Q: The target is an HTH domain-containing protein from Bifidobacterium, possibly a single domain of it.

Target sequence: MRREFTPDEISYLRGLWAVSNVTPTRIIYSDEFKRYFLREHGKGRGVTEIFRNAGLPVPIIGRKRIERCAARWVRPDHCRHQRASSTSHPQQPVEERA

Starting binder: SDEEIKKSIKKLRKKHKKRLKKIEKKLDRYGNKLSLKTLRKYKRQLEHIEDQFQNAKDRYLDHPDAKKLDPQYFLVVDLLYRVEKLIKKKEAQ

Co-folded model of the target and the binder:
Amino acid sequence: MRREFTPDEISYLRGLWAVSNVTPTRIIYSDEFKRYFLREHGKGRGVTEIFRNAGLPVPIIGRKRIERCAARWVRPDHCRHQRASSTSHPQQPVEERA
Amino acid sequence: SDEEIKKSIKKLRKKHKKRLKKIEKKLDRYGNKLSLKTLRKYKRQLEHIEDQFQNAKDRYLDHPDAKKLDPQYFLVVDLLYRVEKLIKKKEAQ
């Protein structure tokens, strides 16, 4: 199983602007960080670079966690900008760009 | 639309409120006395709720009302950890 965060690691993570909450097994990133991440990733910056630049401790969080959440956030058909133009298939990837 | 987003967020907050409160109370009162079957049921329910909150938070990232989901979202994540820990303990017996 994945290594649990120690109490000291949890305390450290909770103090970061990029983190809204953390348990020994889960990190909830702030909305502000998600917006920052998507903006920087759209410019072509790498996932690890973006996390590091935001002050997130990549060695503590682990590359698997950051890659997995990044993949979730950048999937264009998953969630972020549904245009509600389709009524029968919720959250389908519509062409969201104008 | 702004109104459709507000309605969707309000509906989600209302939809799971009672179940999350019930699970929390059962864990507080019975904890390790809960059966493995019951704990696995709670885990499935909480995972489903977690996914809905994650999807809504990502879907409505730019909407100010999305932060209103945070108290229940944080509670779901906390309850999941509690349930998973109890399951692990019982499976080790």

A: All structures and outcomes here are computed predictions of binding, and none is a laboratory measurement.

Q: What does Y to D at position 81 do?

A: The variant ranks far lower than the start. Y81, on the binder's third helix, rests against the target's loop residues P24 and T25. With aspartate, no reliable complex is predicted. A short, charged side chain probably cannot replace a ring lying against proline.

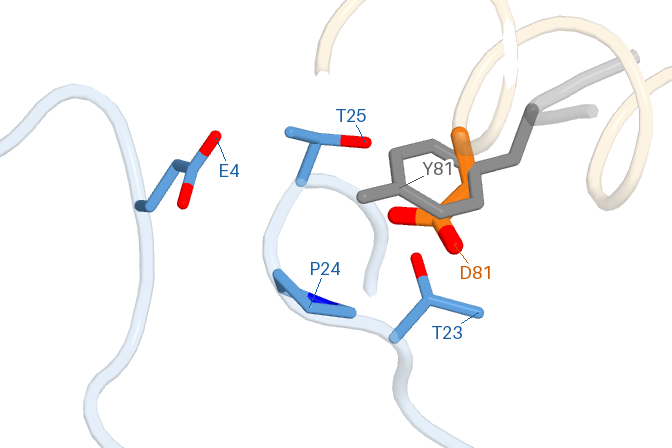
Y to D at binder position 81 near target T23, P24 and T25, with the old side chain gray, the new one orange and target residues blue. Each close-up shows one of several predicted models, with close polar atoms joined by dashes; some don't hold up in repeat predictions, and the text doesn't count them.

Q: And Q to Y at position 54?

A: It is expected to be a much weaker binder. Q54, on the second helix, lies against the target's R72, and tyrosine leaves the binding arrangement uncertain. The rigid ring may fit poorly where a flexible glutamine sits.

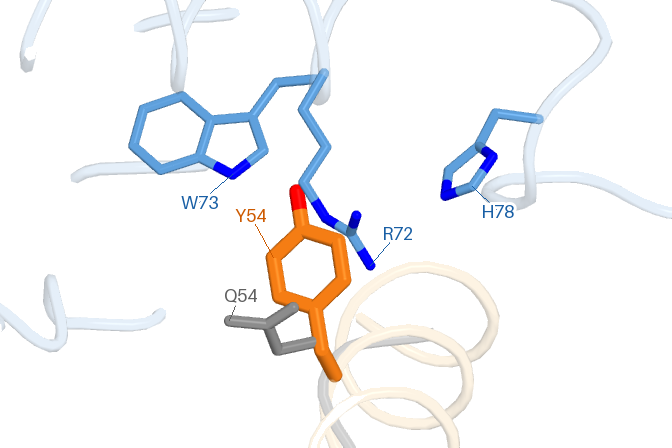
Q to Y at position 54, overlaid on the earlier pose, with target R72, W73 and H78.

Q: How does L to D at position 80 fare?

A: It ranks far worse. L80, on the third helix, packs against the target's R26. Aspartate could in principle pair with arginine, yet no dependable pose emerges, suggesting that this spot needs nonpolar bulk more than an opposite charge.

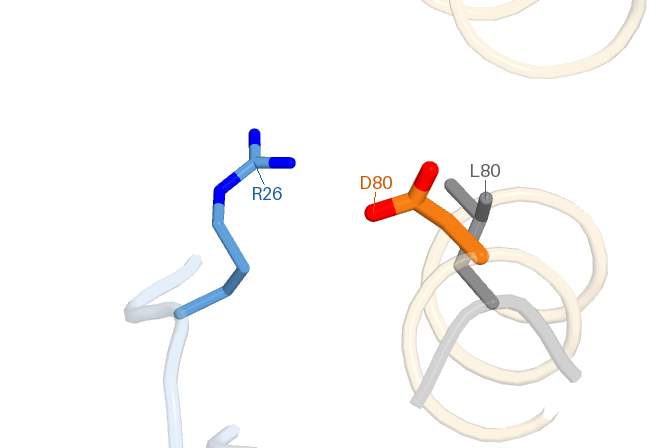
L to D at position 80, with target R26.

Q: What about Y to M at position 73?

A: The mutation is predicted to diminish binding. Y73, also on the third helix, covers I28 in a target strand. Methionine only grazes I28, and the binder shifts. A broad ring seems to cover this hydrophobic side chain better than a thin chain does.

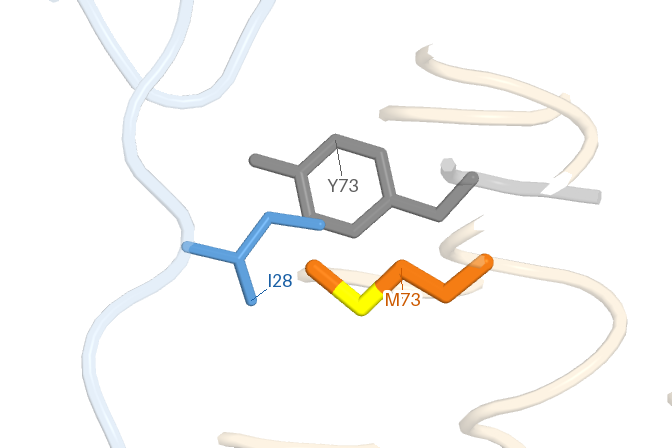
Y to M at position 73, with target I28.

Q: What comes of N to D at position 55?

A: The ranking is essentially unchanged, so asparagine stays. N55, on the second helix, hydrogen-bonds to the target's R72 and H78. Aspartate forms a salt bridge with R72 but sits near the target's negative D77, so attraction and repulsion may cancel.

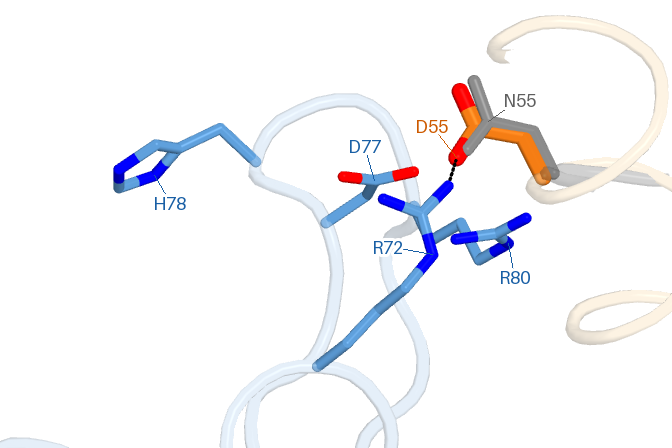
N to D at position 55, with target R72, D77 and H78.

Q: And Y to Q at position 60?

A: It is inferior by the score. Neither side chain at this second-helix position touches the target consistently, so the contacts do not explain the drop.

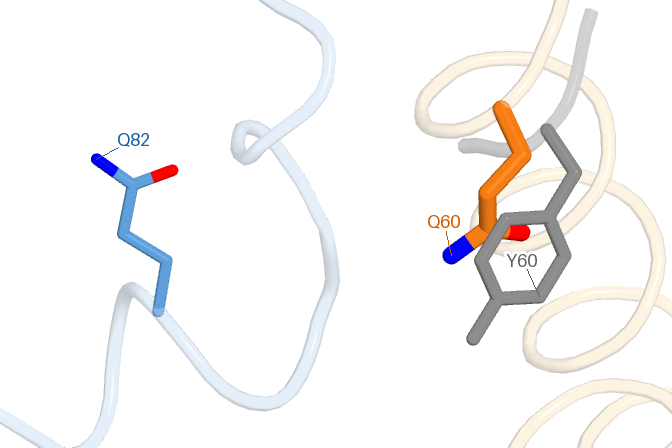
Y to Q at position 60, with target Q82.

Q: How does Q to M at position 54 compare?

A: It ranks lower than the running best, which is still the starting design. Methionine leans on the target's R72 just as glutamine does, so the contacts give no clear reason. Since tyrosine also loses here, glutamine's slim shape and polar tip may both matter.

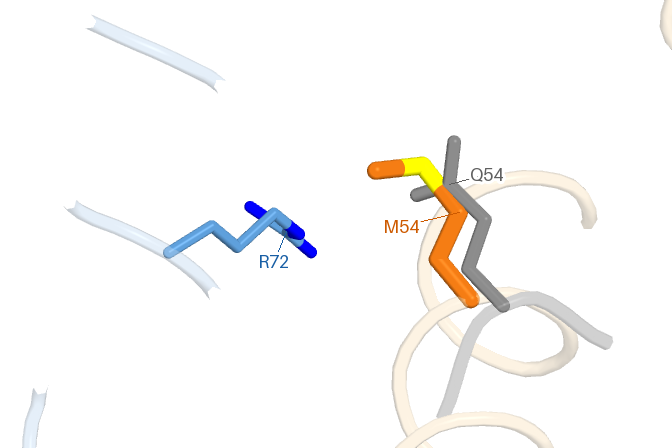
Q to M at position 54, with target R72.

Q: What happens with E to R at position 84?

A: A weaker binder is expected. E84, on the third helix, forms a salt bridge with the target's R26, whereas arginine finds no lasting partner. The binder moves, its V77 leaving the target's T23 and its L80 leaving R26. Reversing the charge apparently disturbs the neighbouring packing too.

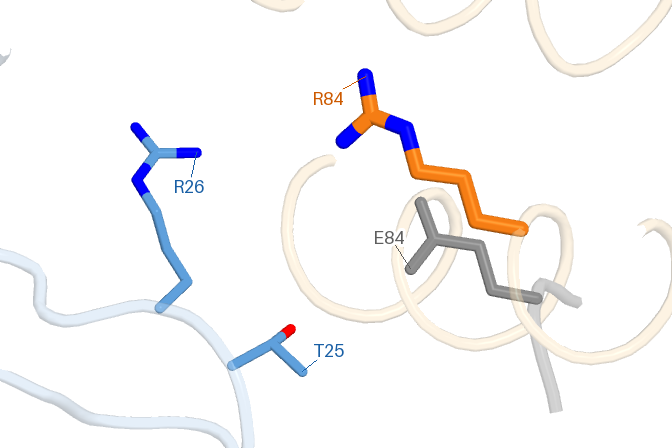
E to R at position 84, with target T25 and R26.

Q: And Y to Q at position 73?

A: This ranks much worse. Without the tyrosine on the target's I28, the prediction settles on no trustworthy pose. Polar glutamine does even worse than methionine, consistent with a need for a broad hydrophobic surface.

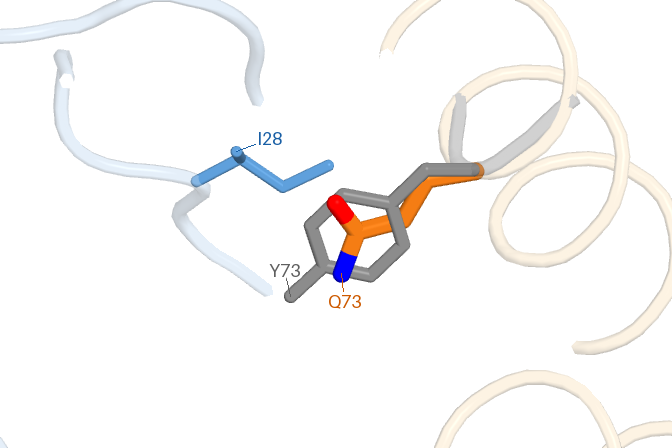
Y to Q at position 73, overlaid on the earlier pose, with target I28.

Q: What does F to Y at position 74 give?

A: The variant is inferior by the score. F74, on the third helix, nestles against the target's S20, N21 and I28. Tyrosine retains only I28, although the binder's E84 gains a hydrogen bond to the target's T25. The added hydroxyl may keep the ring from seating fully.

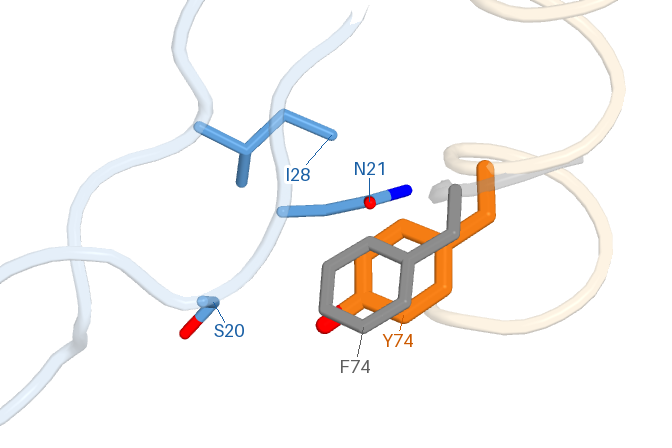
F to Y at position 74, with target S20, N21 and I28.

Q: How about D to Q at position 58?

A: It is predicted to diminish binding sharply. D58, on the second helix, makes salt bridges with the target's K34 and R72 and touches its C79. Glutamine yields no convincing complex, probably because a neutral amide cannot hold those positive side chains as a carboxylate does.

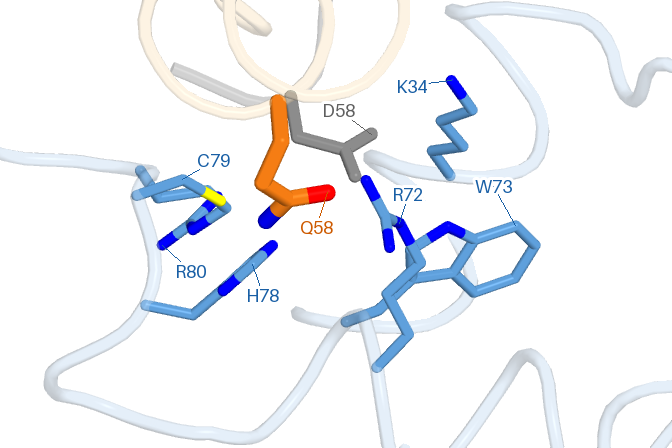
D to Q at position 58, overlaid on the earlier pose, with target K34, R72 and C79.

Q: What follows from L to A at position 61?

A: It ranks far lower. L61, in the loop after the second helix, packs against the target's D31, K34 and R35, and its backbone hydrogen-bonds to R35. With alanine, the binder cannot be placed reliably. Charged residues have nonpolar stems, and a methyl group is probably too small to fill the space between them.

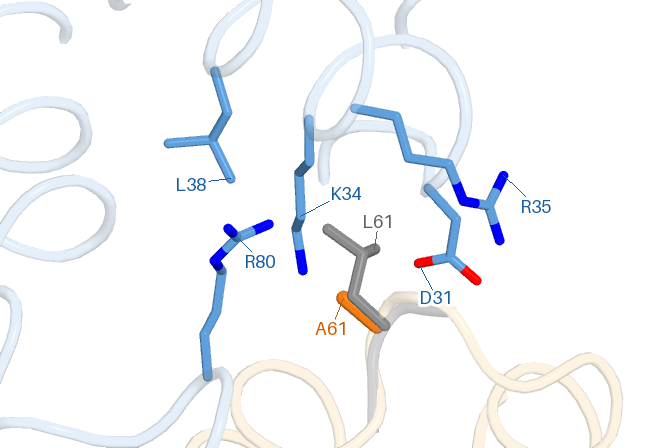
L to A at position 61, overlaid on the earlier pose, with target D31, K34 and R35.

Q: And L to H at position 61?

A: This too is expected to be a far weaker binder. Histidine is larger than alanine, yet it also gives no credible pose in place of leucine's packing. The site appears to need nonpolar character and a fitting shape as well as size.

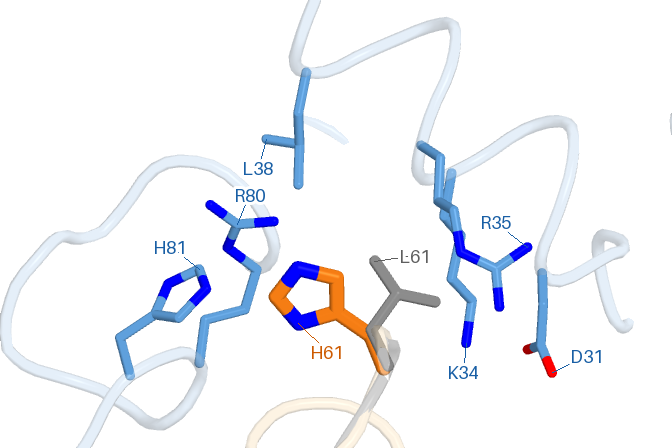
L to H at position 61, overlaid on the earlier pose, with target D31, K34 and R35.

Q: What does D to Y at position 62 do?

A: It is predicted to boost binding and becomes the running best. In the same loop, D62 forms a salt bridge with the target's R35, while tyrosine packs against R35 and the target's H81. The binder shifts, and its V77 loses the target's T23. A ring lying against arginine may be worth more than an exposed charge pair, which water weakens.

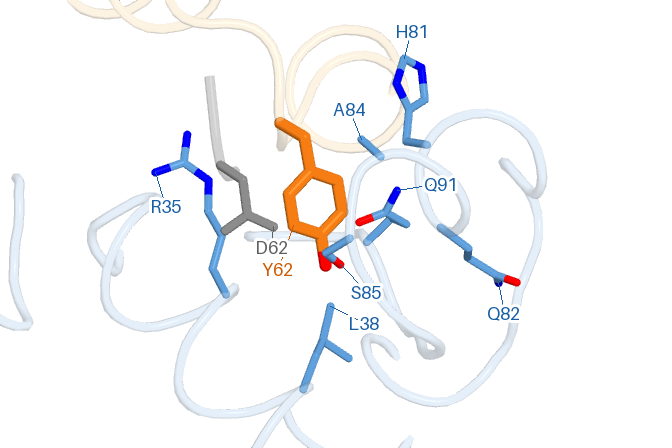
D to Y at position 62, with target R35, L38 and H81.

Q: From that design, what about Y to H at position 62?

A: It ranks worse, so tyrosine stays. Histidine keeps the packing on the target's R35 but loses its H81, and the pose changes. The smaller, more polar ring seems to cover less of this surface.

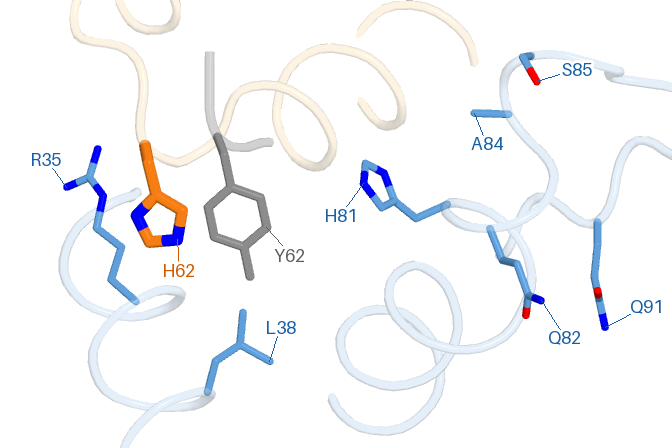
Y to H at position 62, with target R35, L38 and H81.

Q: And Y to W at position 60?

A: It ranks about level with the running best and is not kept. Y60 only brushes the target's H81, and tryptophan makes no lasting contact as the binder shifts. The larger ring evidently finds nothing extra to hold.

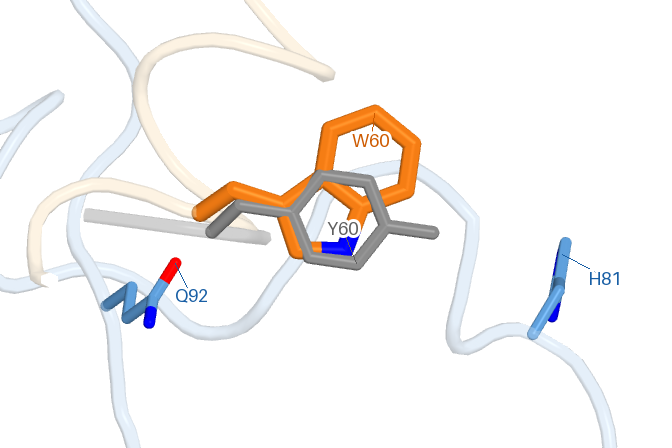
Y to W at position 60, with target H81.

Q: How does E to Y at position 50 fare?

A: It is superior by the score and is carried forward alongside Y62. On the second helix, E50's salt bridge to the target's R26 gives way to tyrosine packing on that arginine. As the binder resettles, its D58 regains the salt bridge to the target's R72, Y62 reaches L38, and V77 returns to T23, while the binder's K67 loses a salt bridge to the target's E32. The gain may come from both the ring and this wider adjustment.

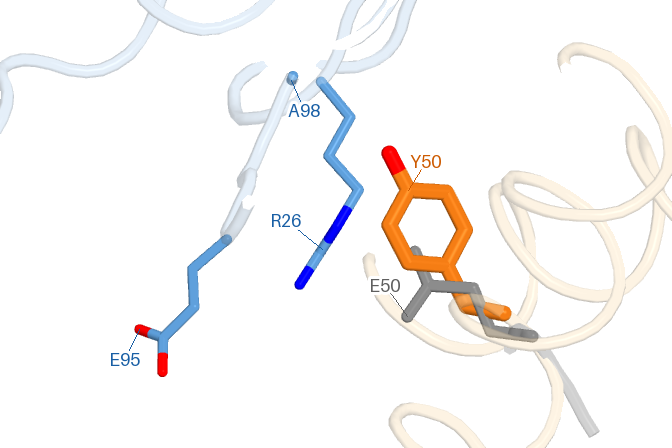
E to Y at position 50, with target R26.

Q: What about V to I at position 77?

A: It ranks lower, so valine stays. V77, on the third helix, sits against the target's T23 and I28. Isoleucine touches these and also R26, but the pose moves. Added contact does not explain a loss, though the extra carbon may nudge the helix from a better fit.

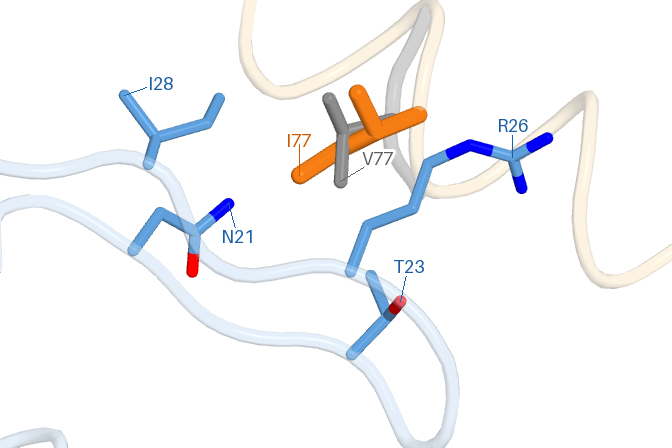
V to I at position 77, with target T23, R26 and I28.

Q: Which design is best overall?

A: The one combining D to Y at position 62 with E to Y at position 50. It ranks far higher than the start, and its interface is predicted with confidence.

Final binder: SDEEIKKSIKKLRKKHKKRLKKIEKKLDRYGNKLSLKTLRKYKRQLEHIYDQFQNAKDRYLYHPDAKKLDPQYFLVVDLLYRVEKLIKKKEAQ

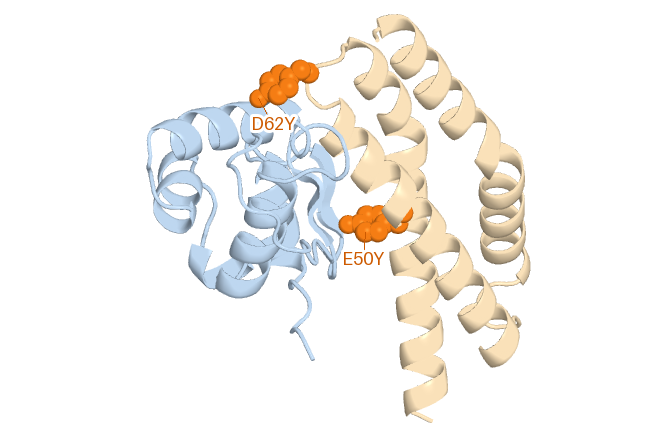
The whole final complex, with the target pale blue, the binder pale orange and the side chains that differ from the start as orange spheres.

Q: What does this target want from a binder?

A: The predictions favor ring and nonpolar packing along the target's strands and adjoining loop: binder Y73 on I28, F74 on S20, N21 and I28, a compact V77 on T23 and I28, L80 on R26, and Y81 on T23 and P24. Against the target's helices, they favor leucine at binder position 61, among D31, K34 and R35, and glutamine at 54, beside R72.

Negative charge is favored at binder position 58, between the target's K34 and R72, and at 84, facing its R26. Yet at 50 and 62, tyrosine against the target's R26 and R35 outranks a salt bridge, so an arginine does not always call for an acid. The binder's K57 and K88 also pair with the target's D31 and E4, though no trial tests them.

The predictions argue against small or polar replacements at binder positions 61, 73, 80 and 81, against neutralizing 58 or reversing the charge at 84, and against even modest enlargement at 74 or 77.